Target, a putative PDDEXK endonuclease from Corynebacterium: MPRNRRSAKQAGTRFERTTADYMRDVTGQPVDRLVKTGAKDRGDVGPFRNAQGDLVAVECKDTSRLELSQWIGEAHAEAVNYGAVTGIVVHKRKGFTAPGKQWVTMTLDDLLTIMGVRND

Starting nanobody (VHH), numbered sequentially along the chain: QVQLVESGGGLVQAGGSLRLSCVVSGSISSIYFLGWYRQAPGKQRELVAAIIDGDNIYYVDSVKGRFTISKDNAKKTVYLQMNSLKPEDTADYFCNLAASYNLRDGVWGQGTQVTVSS

All structures and outcomes here are computed predictions, and none has been tested in the lab.

## Step 1

Y101→L and L103→P alter the binder's CDR3, where Y101 rests against target R118 and L103 against target H76, V80 and T86. The variant ranks far lower than the starting design, which remains the reference. No reliable pose emerges. Losing an aromatic ring and constraining the loop with proline could each contribute.

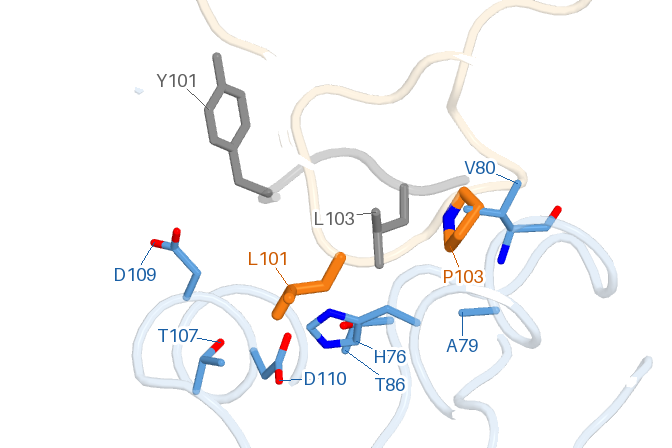
Y101→L and L103→P overlaid on the reference pose near target H76, V80 and D109, with old side chains gray, new ones orange and target residues blue. Each close-up shows one of several predicted models, with close polar atoms joined by dashes; some don't hold up in repeat predictions, and the text doesn't count them.

## Step 2

Y101→I and L103→N replace the same residues, which touch target R118 and the H76/V80/T86 patch respectively. This pair also ranks far lower and is dropped, with its placement uncertain. Polar asparagine is probably a poor substitute for leucine on a partly hydrophobic patch, though its effect is not isolated.

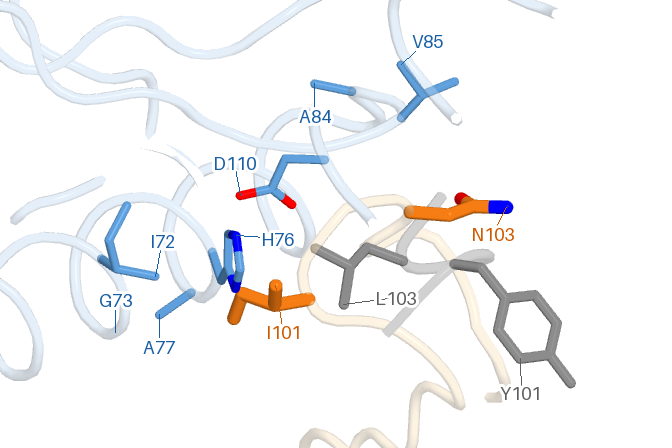
Y101→I and L103→N overlaid on the reference pose near target H76, A77 and V85.

## Step 3

Y58→D changes a CDR2 residue lying against target E74, and N96→D a CDR3 residue touching target V80. The result ranks far lower, so the reference stays. The model cannot place it with confidence. Negative charge beside a glutamate and against a hydrophobic valine is a plausible cause.

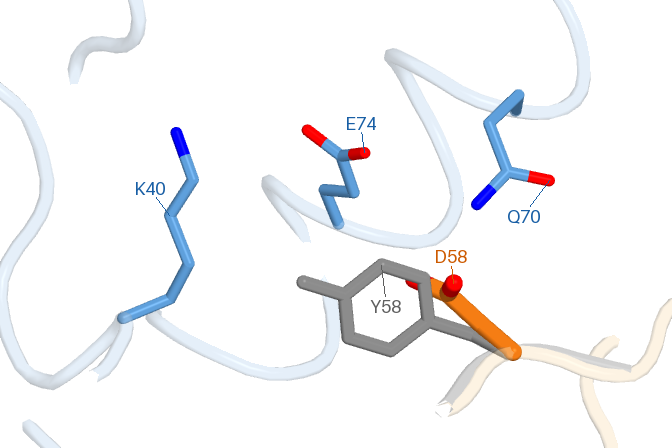
Y58→D overlaid on the reference pose near target K40, Q70 and E74.

## Step 4

I52→R replaces the CDR2 side chain covering target G73, while L103→I reshapes the one on target H76, V80 and T86. The variant ranks lower and is set aside. With no dependable pose, it is unclear whether the long, charged arginine or the altered branching is responsible.

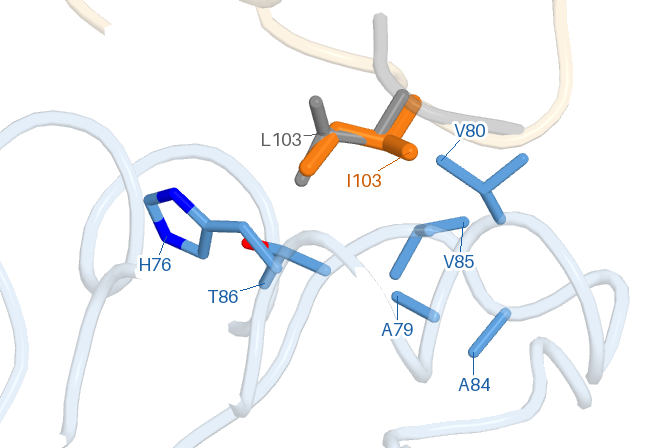
L103→I near target H76, V80 and T86.

## Step 5

L103→I is now made alone, again at the contact with target H76, V80 and T86. It ranks lower, lacks a trustworthy pose and is not kept. Isoleucine is about as hydrophobic as leucine but branches closer to the backbone, which suggests that shape matters here.

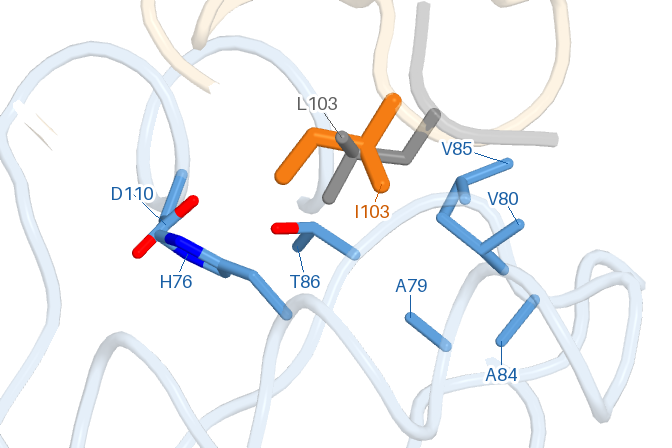
L103→I among target H76, A79, V80 and T86.

## Step 6

F33→G removes a CDR1 ring that sits on target A77 and V80. It comes with A98→P, at a CDR3 position without steady contact, and L103→Y, on the target's H76/V80/T86 patch. Together they rank far lower and are discarded. No pose is well supported, and lost packing, a stiffer loop and added bulk are all possible causes.

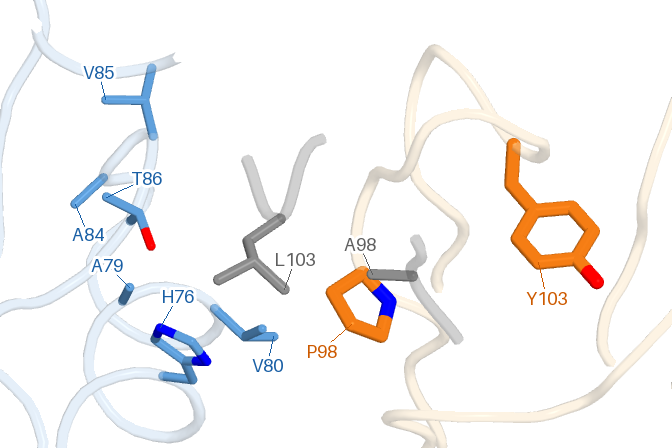
L103→Y and A98→P overlaid on the reference pose near target H76, V80 and T86.

## Step 7

F33→M exchanges the ring on target A77 and V80 for a flexible hydrophobic chain. It ranks higher and becomes the reference. M33 keeps those contacts and also reaches target H76, while binder framework residue Q44 gains a hydrogen bond to target R42. Methionine probably follows the helix surface more closely than a rigid ring does.

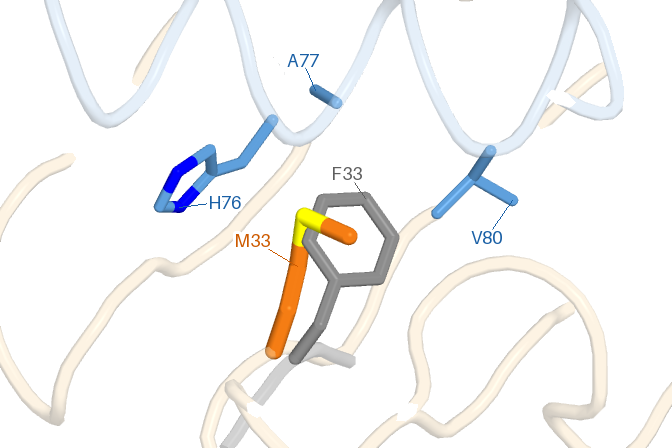
F33→M beside target H76, A77 and V80.

## Step 8

Y32→R replaces a CDR1 tyrosine that lies against target H76 and hydrogen-bonds to it, and L103→Y changes the leucine on target H76, V80 and T86. The pair ranks lower and is dropped.

The binder adopts a different pose. R32 forms a salt bridge with target D110, hydrogen-bonds to target T86 and T113, and touches target D109 and the like-charged R118. Y103 has no lasting contact. The new polar interactions apparently do not make up for the lost packing around target H76.

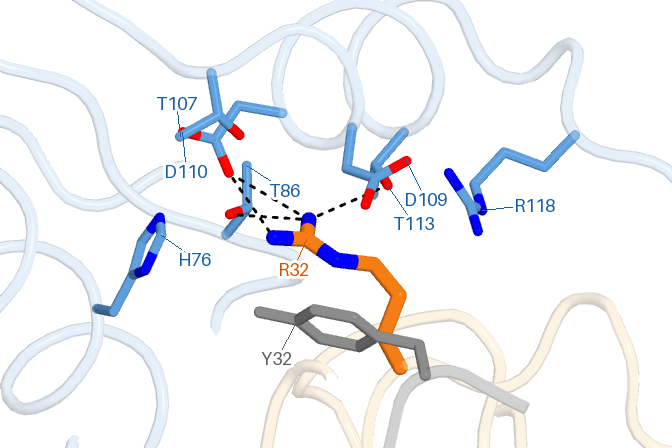
Y32→R near target T86, D110, T113 and R118, with the old binder overlaid on the new pose.

## Step 9

N56→I changes a CDR2 residue that only grazes target S69. R104→K changes a CDR3 residue that forms a salt bridge with target D54 and lies along target G83 to V85. The variant ranks higher, and both mutations enter the reference.

I56 packs against target S69 and Q70, while K104 retains only target V85. Binder Y101 gains target D109, and binder M33 loses target V80. Better CDR2 packing may outweigh the lost salt bridge, but neither mutation is tested alone.

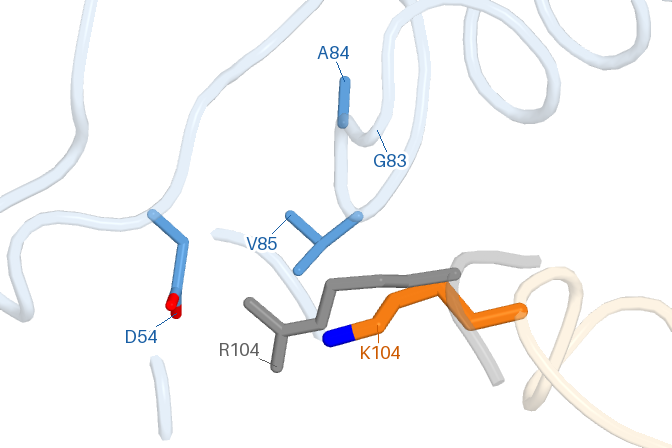
R104→K near target D54, G83, A84 and V85.

## Step 10

A99→P alters a CDR3 residue with no regular target contact. The variant ranks level with the reference and is not adopted. P99 makes no steady contact either, and the loop seems to tolerate the constraint.

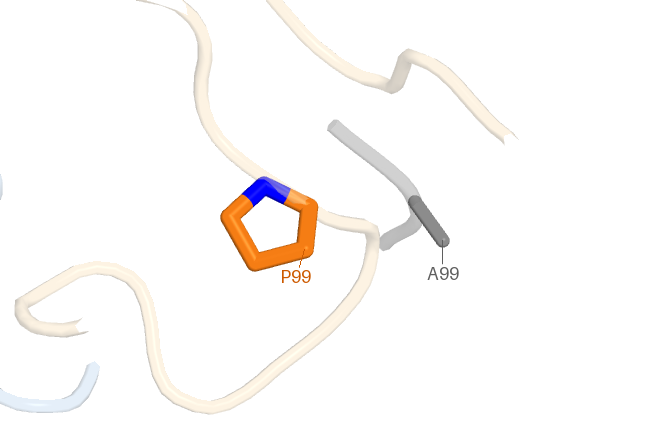
A99→P, with no target residue close enough to draw.

## Step 11

S100→T adds a methyl group to a CDR3 residue that hydrogen-bonds to target D109. The ranking is essentially unchanged, and S100 stays. T100 does not maintain the bond, which suggests it contributes little.

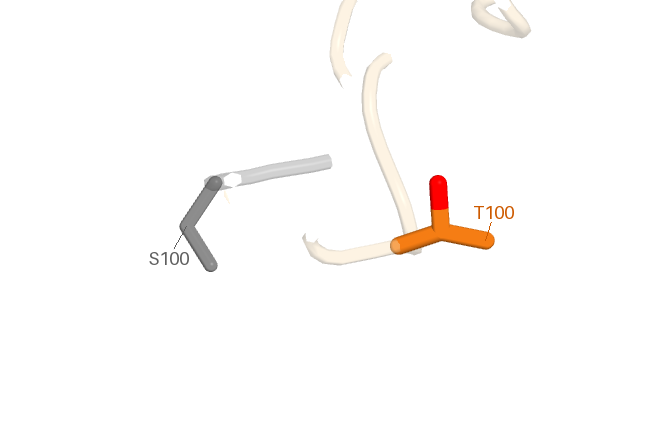
S100→T, with the old binder overlaid on the new pose and no target residue close enough to draw.

## Step 12

M33→Y, I56→T and K104→R replace residues touching, respectively, target H76, target S69 and Q70, and target V85. The combination ranks far lower, leaving the reference as it is.

Y33 lies on target A77 and V80 rather than H76, and T56 keeps only target Q70. Binder framework residue L47 loses target A77. R104 restores the salt bridge to target D54 and packs along target G83 to V85, but this evidently cannot offset what is probably a poorer fit on the helix.

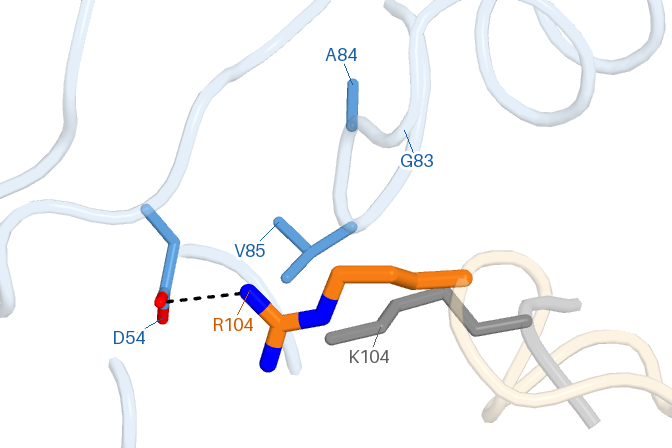
K104→R near target D54, G83, A84 and V85.

## Step 13

Y32→H and M33→T shorten the CDR1 side chains resting on target H76, to which Y32 also hydrogen-bonds. This design ranks far lower and is not carried forward. Its pose is unresolved, and smaller, more polar residues may cover the histidine poorly.

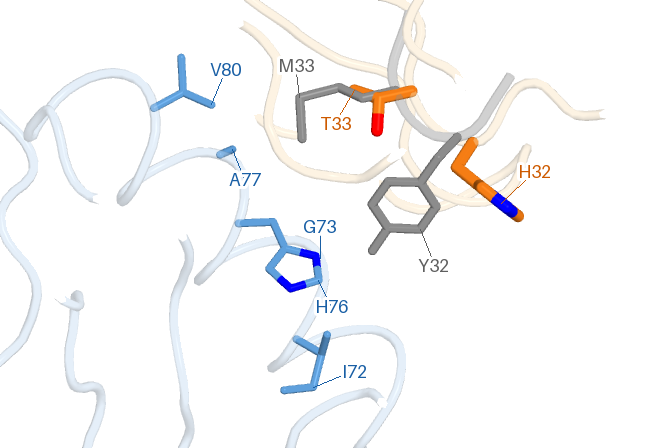
Y32→H and M33→T overlaid on the reference pose near target G73, H76 and A77.

## Step 14

Y58→T removes a ring that now sits on target A77, and L103→G removes the side chain on target H76 and T86. The variant ranks lower, so neither is kept.

The pose shifts. T58 only brushes target E74 and A77, and G103 makes no steady contact. Binder M33 regains target V80, and binder Y101 moves from target R118 to H76. This rearrangement probably replaces only part of the lost packing.

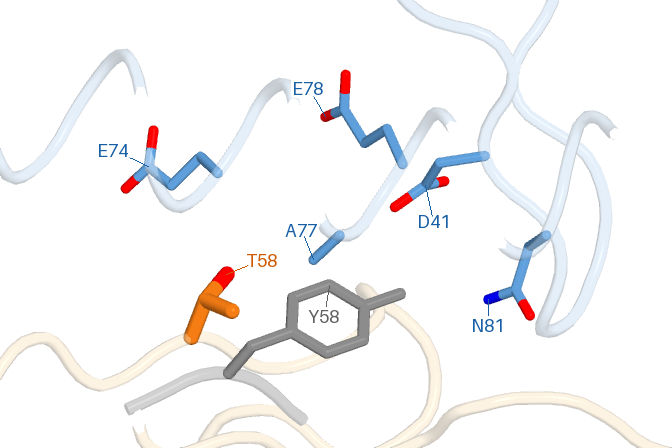
Y58→T near target E74, A77 and E78.

## Step 15

Y32→T replaces the ring that packs and hydrogen-bonds at target H76, and S100→L replaces the hydroxyl bonded to target D109. The pair ranks far lower and is discarded, with no convincing pose. Since the bond from S100 seemed dispensable in step 11, losing Y32 is the stronger suspect, although leucine's bulk could also matter.

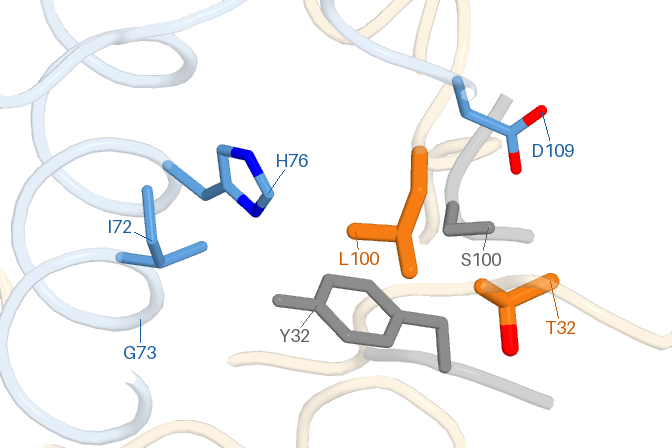
Y32→T and S100→L near target H76 and D109.

## Step 16

I31→V in CDR1, D55→G in CDR2 and G106→N in CDR3 all change residues without steady target contact. The variant ranks higher and takes over as the reference.

Of the new residues, only N106 touches the target, at V80. Binder M33 regains target V80, and binder K104 adds target A84. The backbone of binder I57 hydrogen-bonds to target Q70, which binder I56 no longer touches. The benefit may come from loops settling differently, but no single mutation can be credited.

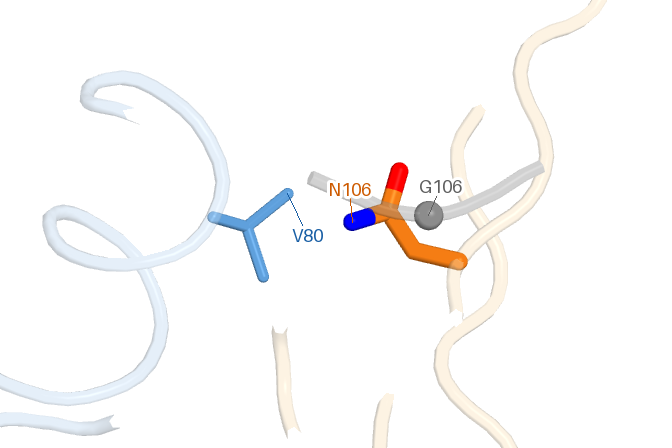
G106→N beside target V80, with the old binder overlaid on the new pose.

## Step 17

I52→L reshapes the side chain on target G73, and D53→E lengthens a CDR2 neighbor with no consistent contact. Ranking higher, this design becomes the reference. L52 stays on target G73, binder Y58 now reaches it too, and E53 remains free of steady contact. Glycine leaves the helix backbone exposed, and the pair may let CDR2 cover it more snugly.

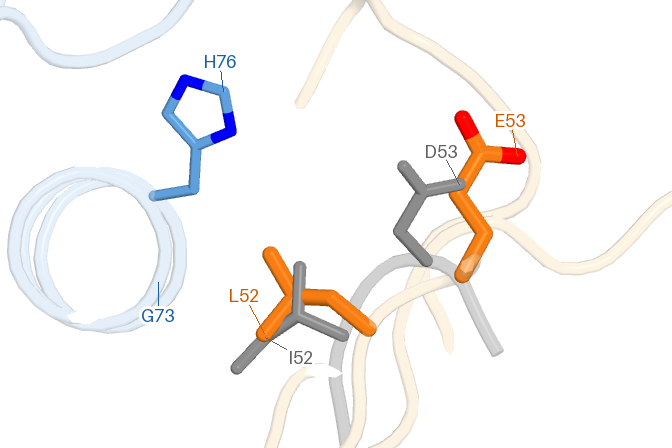
I52→L and D53→E near target G73 and H76.

## Step 18

L52→Y enlarges the residue on target G73, and I57→W enlarges the one whose backbone bonds to target Q70. Y101→L removes a tyrosine that now packs against target D109, R118 and D120 and hydrogen-bonds to R118 and D120. The variant ranks far lower and is dropped.

Y52 hydrogen-bonds to the backbone of target G73, but W57 hardly reaches target Q70 and L101 keeps only target D109. In the binder, E46 gains target A39, R45 stops packing on target N81, I56 leaves target S69, and Y58 loses a hydrogen bond to target E74. Crowding in CDR2 and the missing Y101 hydroxyl could both contribute.

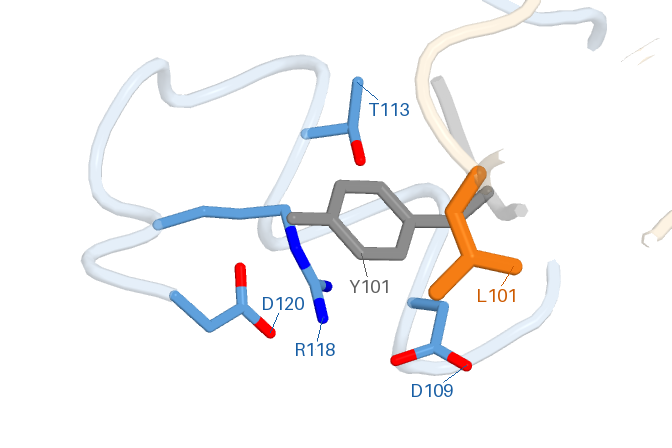
Y101→L near target D109, R118 and D120.

## Step 19

N96→Y enlarges a residue that now just skims target V80. L103→V shortens one that rests on target H76 and T86 and forms a backbone hydrogen bond with target V85. The pair ranks far lower, and the reference stands. No reliable pose is found. Valine shares the branching of the isoleucine in step 5, and Y96 may also crowd the interface.

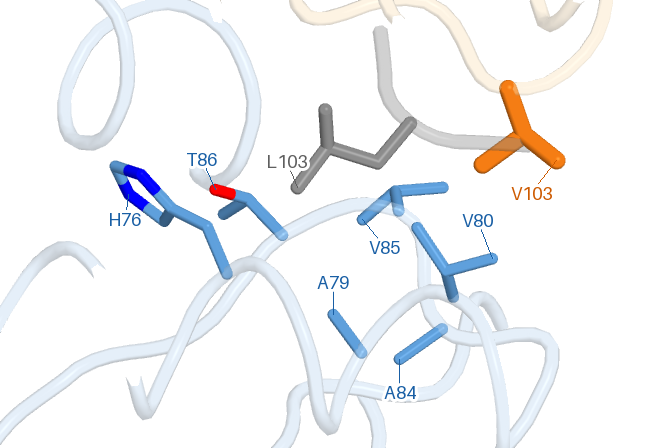
L103→V near target H76, V80, V85 and T86.

## Final design

The best design comes from step 17. It carries I31→V, F33→M, I52→L, D53→E, D55→G, N56→I, R104→K and G106→N, ranks far higher than the start, and has a confidently predicted interface.

Final sequence: QVQLVESGGGLVQAGGSLRLSCVVSGSISSVYMLGWYRQAPGKQRELVAAILEGGIIYYVDSVKGRFTISKDNAKKTVYLQMNSLKPEDTADYFCNLAASYNLKDNVWGQGTQVTVSS

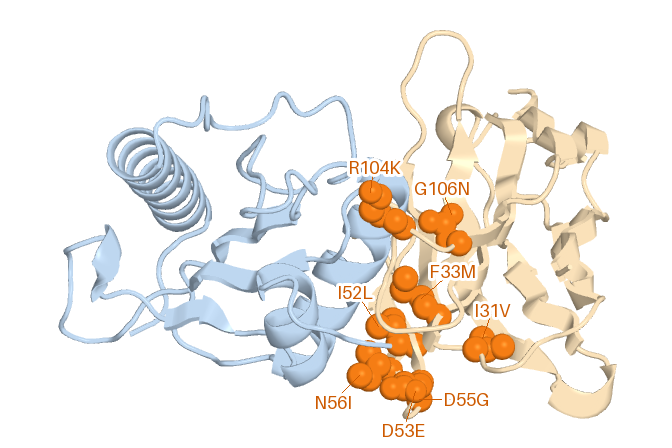
The final complex, with the target pale blue, the binder pale orange and side chains that differ from the start as orange spheres.

## What the predictions favor

The predictions favor close packing along the target helix from S69 to N81. Around target H76, the binder does best with tyrosine at 32, flexible methionine at 33 and leucine at 103. Every variant replacing Y32 or L103 ranks lower, though only L103→I is tested alone. In CDR2, the favored set is medium-sized hydrophobic L52 and I56 on target G73 and S69, with aromatic Y58 on target G73 and E74. The binder's framework, never mutated here, covers target A77 to N81 through Y37, R45, L47 and W108.

Polar contacts complete the interface. Binder Y101 offers both a ring and a hydroxyl to target R118 and D120, and binder K104 forms a salt bridge with target D54 in the final model. Binder positions 99 and 100 tolerate proline and threonine, respectively, without gain.

The changes to avoid, mostly inferred from combined mutations, are stripping side-chain bulk from around target H76, replacing Y101 with an aliphatic residue, adding large side chains at binder positions 52 and 57, and placing acids against target E74 or V80. An added salt bridge does not appear to compensate for poorer packing on the helix.